Client: The target is ribosome hibernation promoting factor from Candidatus Kinetoplastibacterium.

Target sequence: MNLNIIGRNVEITAAMQEYISKKLSNTLLRIEDELYASVAVYIEHKQHNIEINIRHINKTILHCKSSDTNLYDAIDDLSEKVERQLIKLKEKEKEKYF

Starting minibinder: SMKELILKYWALNNELYQLAYKLGSEELNSIVPEISRAVEEALDEGDEEEISKLLEIMEKIVEAAKKALAAQ

This is the structural model for those sequences.
């Protein structure tokens, strides 16, 4: 898994980077294909926003966004959304190979 | 390779957002999301030539932004 984490108008601390990486790695390591995941963190309308774009080399496969006044709650919510969407995509890929 | 182009894009995109933040530049805050969107579209199409062209533009913007920051 290739993971990029960027703050658009916030500083990404080591603690934030570690937490994001840990939460997403637990989900994304289940995917056998080589994935490219880019995470953006920003403050807008007095909320912490976190977005993720996950792609194969030639195709975006999902995009999720979460917002919360607490950044770590937003990260947890995002991780749950990503997991749900990846499970759906994985089920569709099984059907495709048959 | 597309992997090298994706990784180069991430490095340049990260640097542009950091430079925009440090400069407080409204111009960069407006431009960076637009060029990022164009790169993402070219990535989805697998258009390596267009990706390379856009990344060259990003490199020039990074160079100009670094000069502006050093002048502060």
């Amino acid at each position: 898994m290739n993971l990029n984490i960027i703050g658009r108008n916030v500083e990404i601390t080591a603690a934030m980077q570690e937490y994001i990486s840990k939460k997403l790695s637990n989900t994304l390591l289940r995917i056998e294909d080589e994935l490219y995941a880019s995470v953006a963190v920003y403050i807008e309308h007095k909320q912490h926003n976190i977005e993720i774009n996950i792609r194969h080399i030639n195709k975006t496969i999902l995009h999720c966004k979460s917002s919360d006044t607490n950044l770590y709650d937003a990260i947890d919510d995002l991780s749950e959304k990503v997991e749900r969407q990846l499970i759906k995509l994985k089920e569709k890929e099984k059907e495709k190979y048959f | 390779s597309m992997k090298e182009l994706i990784l180069k894009y991430w490095a340049l995109n990260n640097e542009l957002y950091q430079l925009a933040y440090k400069l407080g530049s409204e111009e960069l805050n407006s431009i960076v999301p637009e060029i990022s969107r164009a790169v993402e579209e070219a990535l989805d199409e697998g258009d390596e030539e267009e990706i390379s062209k856009l990344l060259e533009i990003m490199e020039k913007i990074v160079e100009a932004a670094k000069k502006a920051l050093a002048a502060q």

Consultant: All structures and binding changes here come from computer prediction, not from laboratory measurement.

Client: What does M2L+E40D do to the starting design?

Consultant: It scores below the start, which remains our reference. In the binder's first helix, Leu2 keeps methionine's contact with target Ile57 and adds Asn58. In the second helix, Asp40 loses the salt bridge that glutamate makes with target Arg55. Aspartate may be too short to reach, though the two mutations cannot be judged separately.

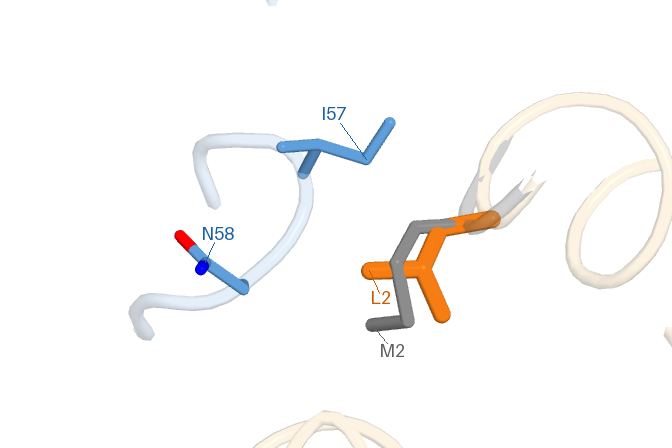
M2L beside target Ile57 and Asn58, with the old side chain gray, the new one orange and target residues blue. Here and below, any dashes link polar atoms that lie close in one sampled model; the description keeps to bonds found in a majority of the models.

Client: How about W10E+S30V?

Consultant: The calculation disfavors it. Trp10, in the first helix, lies across the target's strands, touching Asn2, Leu3, Asn4, Tyr36, Ala37 and Ser38. Glutamate retains only Asn4, and binder Asp44 loses its salt bridge to target Arg55. Neither serine nor valine at binder position 30 holds onto the target, so losing the broad ring is the likelier cause.

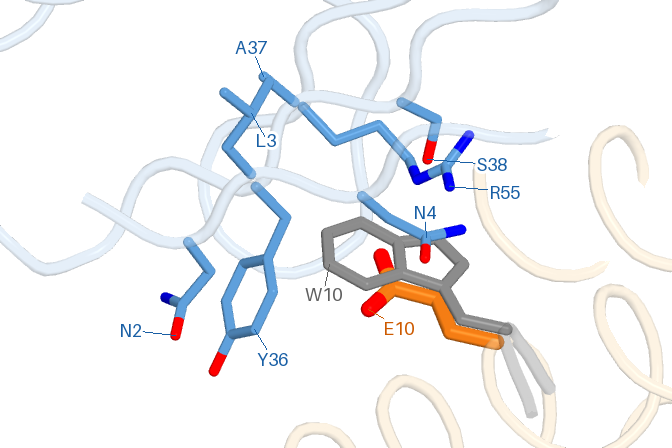
W10E with target Asn2, Leu3, Asn4, Tyr36, Ala37, Ser38 and Arg55.

Client: And M2F+N29F?

Consultant: This pair comes out ahead in the prediction and becomes the reference. Phe2 rests against target Asn58, where methionine meets Ile57. Phe29, in the second helix, brushes target Arg8 and Asn9, while asparagine has no lasting contact. The backbones of binder Glu40, Leu43 and Asp44 also gain hydrogen bonds to target Arg55, Asn58 and Lys59, respectively. The second helix may be better seated, but either mutation could be responsible.

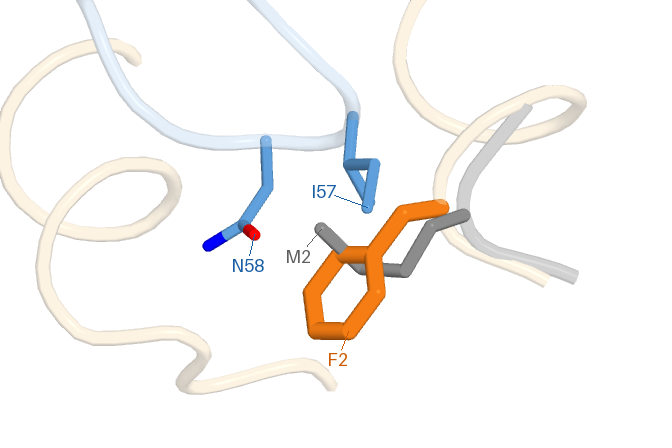
M2F next to target Ile57 and Asn58.

Client: What happens with Y21R?

Consultant: It is favored, so Arg21 joins both phenylalanines in the reference. Tyrosine at this first-helix position touches only target Asn9. Arginine lies along the loop from Arg8 to Val10 and hydrogen-bonds to the backbone of Gly7 and Arg8. Its long side chain ends in hydrogen-bond donors, which plausibly suit exposed backbone carbonyls.

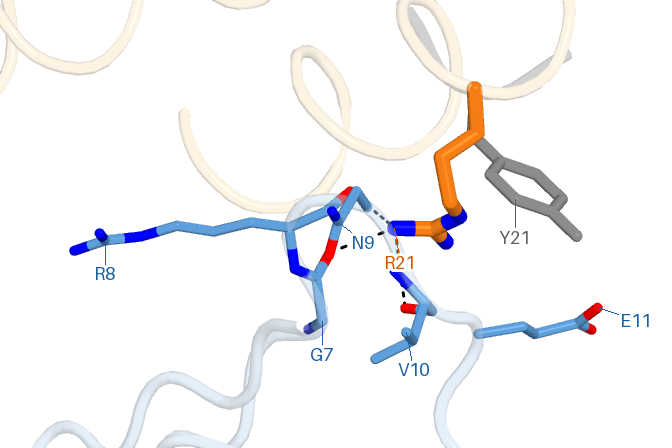
Y21R with the target stretch from Gly7 to Glu11.

Client: Where does N13R+E40L land?

Consultant: Far below the reference. Beforehand, binder Asn13 in the first helix touches target Ile6, and Glu40 grazes target Asn53 and Arg55. Afterward, the prediction cannot place the binder reliably, so there are no new contacts to interpret. Arginine might crowd the strand, or leucine might suit its polar neighbors poorly.

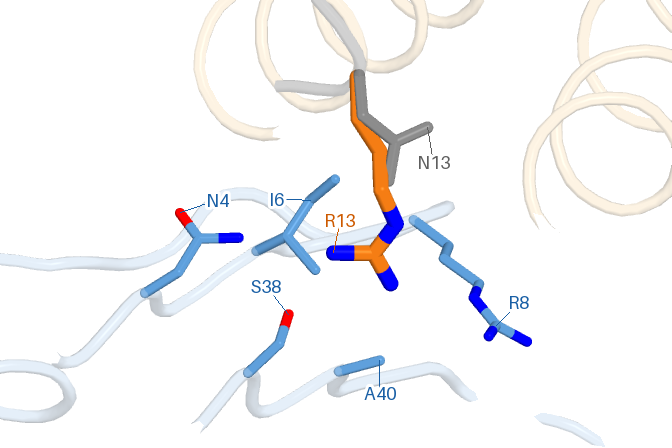
N13R laid onto the reference pose, near target Asn4, Ile6, Arg8, Ser38 and Ala40.

Client: What about F2H+E40F?

Consultant: The calculation strongly disfavors it. In the reference, Phe2 leans on target Ile57 and Asn58, and Glu40 sits near Arg55. With both replaced, the binder again has no trustworthy position. This design and the previous one both swap the acid for a hydrophobic residue, which casts suspicion on that swap without isolating it.

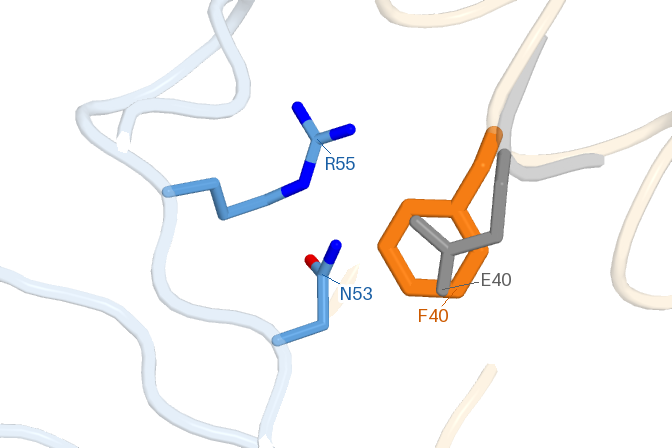
E40F laid onto the reference pose, beside target Asn53 and Arg55.

Client: How does K3L fare?

Consultant: It comes out behind. Lys3, near the start of the first helix, touches target Tyr36 and forms a salt bridge with Glu34. Leucine keeps the tyrosine contact but has no charge to offer the acid. Binder Trp10 also loses target Leu3, and Arg21 stops resting against target Arg8, suggesting a shift along the helix.

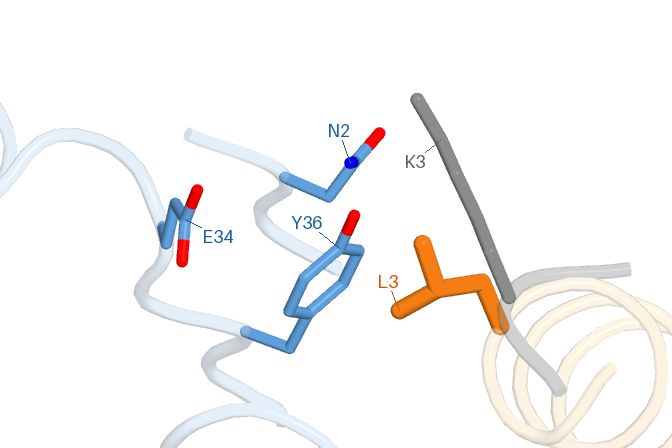
K3L with target Asn2, Glu34 and Tyr36.

Client: What is the result for R21D?

Consultant: It scores far below the reference. Arginine's backbone hydrogen bonds and its contacts along the target loop all disappear, and aspartate makes no lasting replacement. Binder Phe29 loses target Asn9 too. A short, negatively charged side chain presumably can neither reach those carbonyls nor donate hydrogen bonds to them.

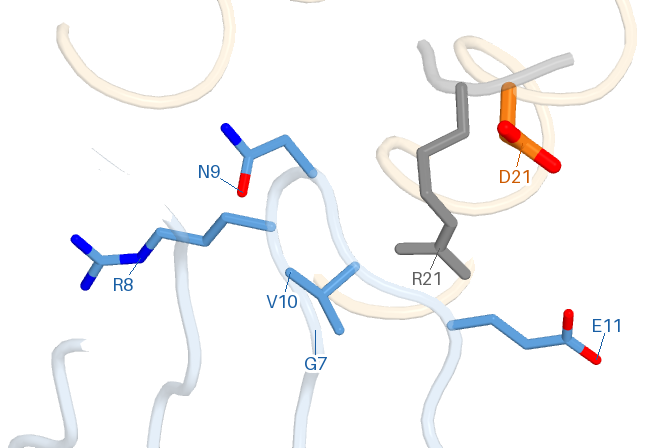
R21D alongside target Gly7, Arg8, Asn9, Val10 and Glu11.

Client: And K3I?

Consultant: That falls far behind in the prediction. Like leucine, isoleucine keeps target Tyr36 and gives up the Glu34 salt bridge. Binder Ile6 also loses Tyr36, and Arg21 no longer rests against target Arg8. Isoleucine branches close to the backbone and may fit the helix less comfortably, which could explain the larger drop.

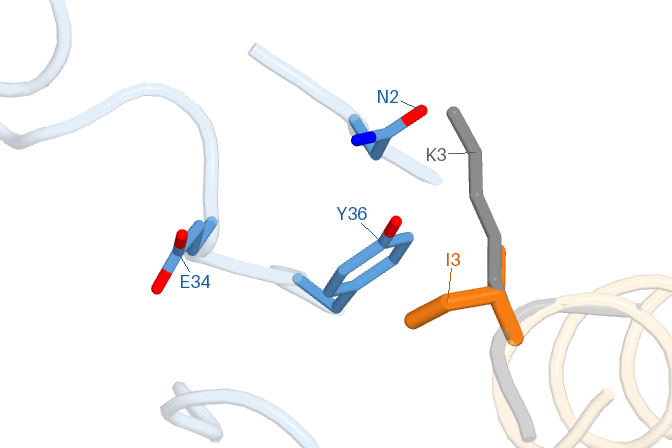
K3I near target Asn2, Glu34 and Tyr36.

Client: What does N13V+Y17W give?

Consultant: It scores above the reference, and both mutations carry forward. In the first helix, Trp17 meets target Ile6 and Arg8, just as tyrosine does. Val13 only skims target Asn4 and Ile6, where asparagine sits against Ile6. Binder Lys3 loses its salt bridge, and Asn14 loses its contact with target Ile6. The contacts alone don't explain the gain, although the larger ring may cover its partners better.

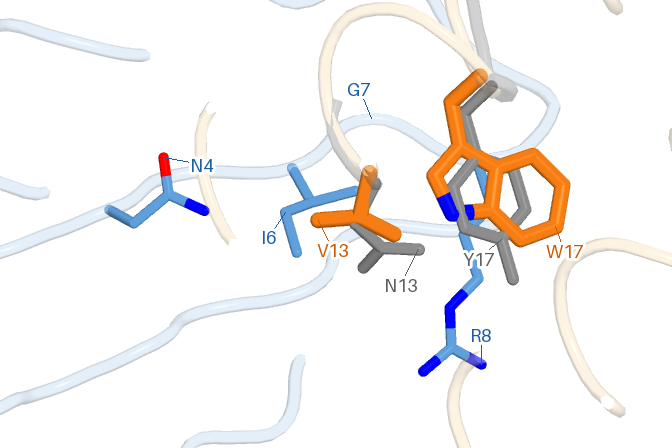
Y17W and N13V with target Asn4, Ile6, Gly7 and Arg8.

Client: How does F2M+R21Y compare?

Consultant: It is heavily disfavored. In this reference, Arg21 hydrogen-bonds to the backbone of target Gly7, Arg8 and Val10 and reaches Glu11, whereas tyrosine touches only Asn9. Met2 keeps target Ile57 but lets go of Asn58, and the backbone hydrogen bonds from binder Glu40, Leu43 and Asp44 vanish. Both ends of the interface lose contacts, even though Lys3 regains its salt bridge.

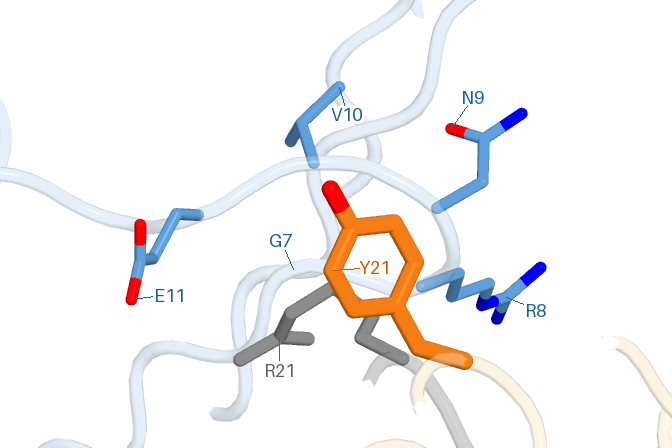
R21Y against the target segment from Gly7 to Glu11.

Client: What about F2H alone?

Consultant: It scores below the reference. Histidine retains target Ile57 but loses Asn58, and the same backbone hydrogen bonds from the second helix disappear. The larger, more hydrophobic phenylalanine may help seat that helix against the target loop. The drop is milder than with F2H+E40F, which points toward a cost for Phe40, although the references differ.

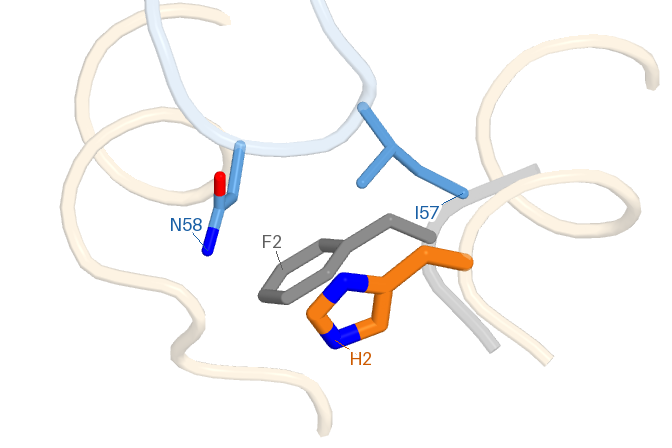
F2H beside target Ile57 and Asn58.

Client: And W10F+W17Y?

Consultant: The prediction puts it far behind. Phe10 keeps target Asn4, Tyr36 and Ser38 but misses Asn2, Leu3 and Ala37, which tryptophan covers. Tyr17 has the same partners as Trp17, target Ile6 and Arg8. The second helix loses its backbone hydrogen bonds as well. Shrinking both rings probably leaves too little of the strands covered.

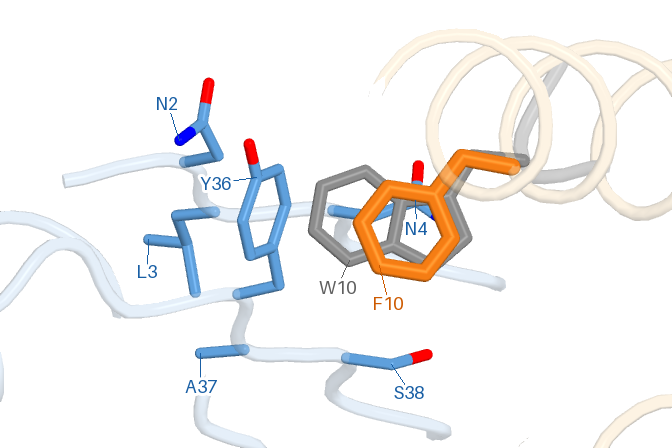
W10F over target Asn2, Leu3, Asn4, Tyr36, Ala37 and Ser38.

Client: What does D44T do?

Consultant: The calculation disfavors it. Asp44, at the end of the second helix, forms a salt bridge with target Arg55 and hydrogen bonds with Lys59 and Thr60. Threonine manages only a hydrogen bond to Arg55, and binder Leu43 loses its backbone bond to target Asn58. A carboxylate can pair with arginine while accepting other hydrogen bonds, a job that a hydroxyl seems unable to take over.

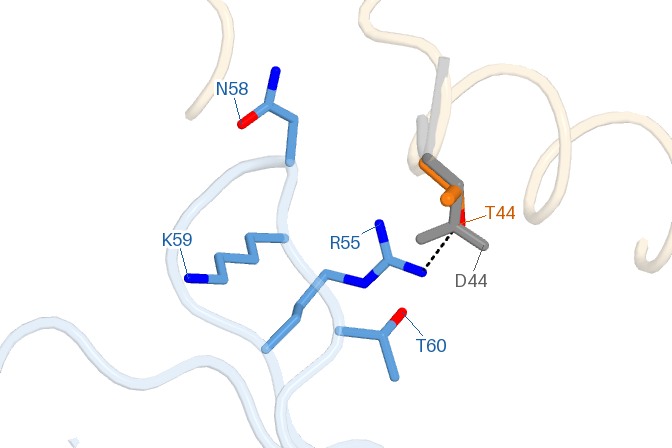
D44T with target Arg55, Asn58, Lys59 and Thr60.

Client: How does F2M+W10F turn out?

Consultant: It comes out behind. Met2 loses target Asn58, and Phe10 again misses Asn2, Leu3 and Ala37. Binder Leu7 now touches target Asn2, and binder Ile6 reaches Ile57, but Arg21, Glu40 and Leu43 each lose hydrogen bonding. The added contacts apparently don't make up for the losses, and neither mutation can be blamed alone.

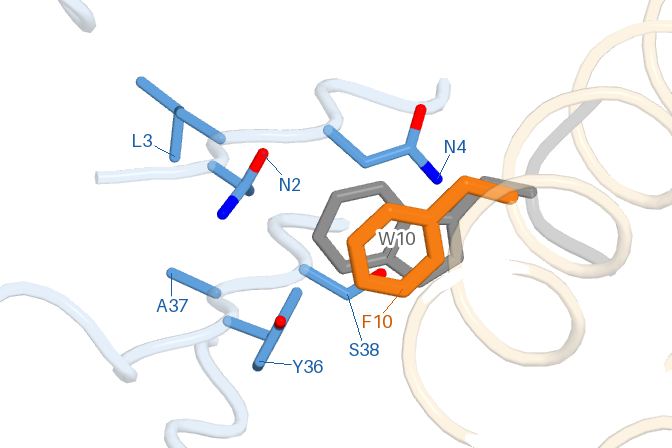
W10F among target Asn2, Leu3, Asn4, Tyr36, Ala37 and Ser38.

Client: And W17Y by itself?

Consultant: It scores below the reference. Either ring contacts target Ile6 and Arg8. With tyrosine, binder Lys3 regains its salt bridge and Val13 settles against target Ile6, while Asp44 loses its backbone bond to target Lys59. Since Val13 is kept, this design shows that tryptophan itself contributes, perhaps through its wider nonpolar face.

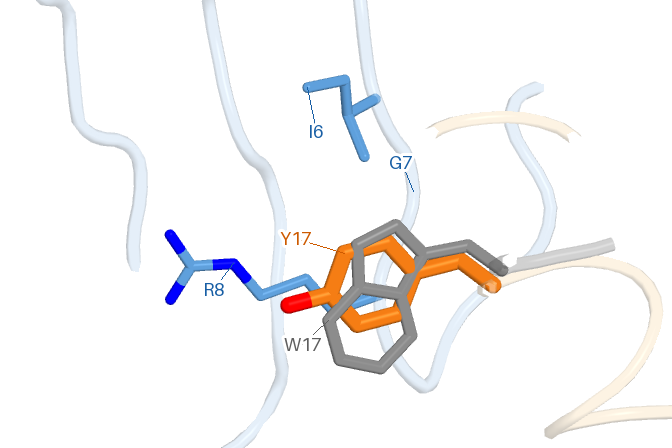
W17Y with target Ile6, Gly7 and Arg8.

Client: What comes of K3L+G46T?

Consultant: It is strongly disfavored. Leu3 touches target Tyr36, as lysine does, and this reference has no Glu34 salt bridge to lose. In the loop after the second helix, Thr46 hydrogen-bonds to target Asn58, which glycine only grazes. However, binder Ile6 loses Tyr36, Leu43 loses its bond to Asn58, and Asp44 loses its bond to the Thr60 backbone. The loop may need glycine's flexibility, though K3L also scores lower on its own.

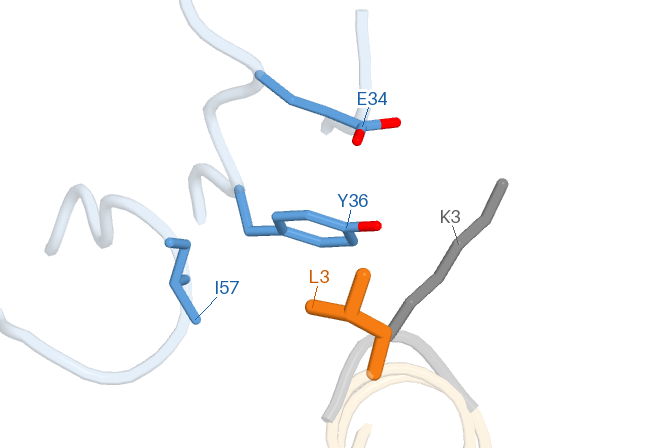
K3L near target Glu34, Tyr36 and Ile57.

Client: What about L43V+G46P?

Consultant: It lands far below the reference. Leu43 rests against target Arg55 and bonds through its backbone to Asn58, while the shorter valine just brushes them. Pro46 makes closer contact with Asn58 than glycine does, but binder Glu40 loses its backbone bond to Arg55, and Asp44 its bonds to Lys59 and the Thr60 backbone. Valine's shorter reach, proline's rigidity or both could unsettle this end of the helix.

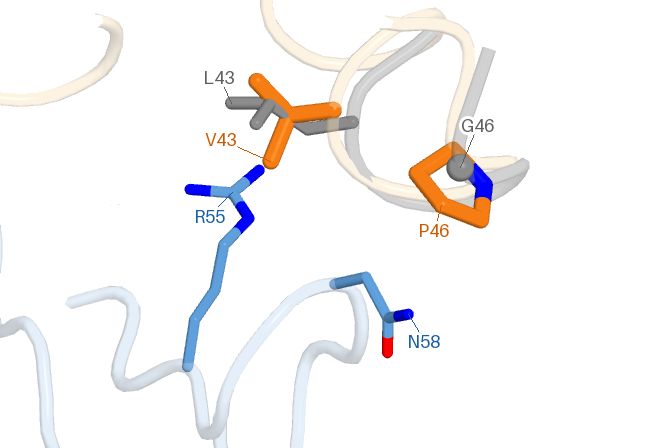
L43V and G46P beside target Arg55 and Asn58.

Client: Which design is best overall?

Consultant: The one carrying M2F+N13V+Y17W+Y21R+N29F. It scores far above the start, and its interface is predicted with confidence.

Final sequence: SFKELILKYWALVNELWQLARKLGSEELFSIVPEISRAVEEALDEGDEEEISKLLEIMEKIVEAAKKALAAQ

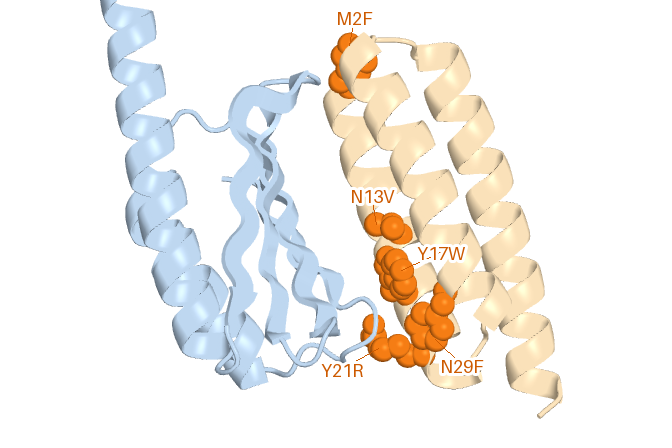
The whole final complex, with the target pale blue, the binder pale orange and side chains that differ from the start as orange spheres.

Client: So what does this target want from a binder?

Consultant: The predictions favor broad aromatic rings over its strands: binder Trp10 across the patch around target Asn4 and Tyr36, and Trp17 against Ile6 and Arg8. Between them, binder Asn14 hydrogen-bonds to target Asn4 and the Ile5 backbone. At the loop from target Arg8 to Glu11, they favor the long hydrogen-bond donor Arg21, with Phe29 beside target Asn9, although Phe29 and Val13 are never assessed alone.

At the other end, they favor Phe2 against target Ile57 and Asn58, and binder Glu40, Leu43 and Asp44 around target Arg55, with Asp44 also bonding to Thr60. Lys3 is preferred to leucine or isoleucine beside target Tyr36, even though its salt bridge comes and goes.

The calculation argues against smaller rings at binder positions 2 and 17, aspartate or tyrosine at 21, and threonine at 44. Replacing Trp10, Glu40, Leu43 or Gly46, or putting arginine at 13, also looks unfavorable, though that evidence comes only from paired mutations. A new contact is not enough to improve predicted binding, as the designs that gain one while losing the hydrogen bonds around target Arg55 to Thr60 often show.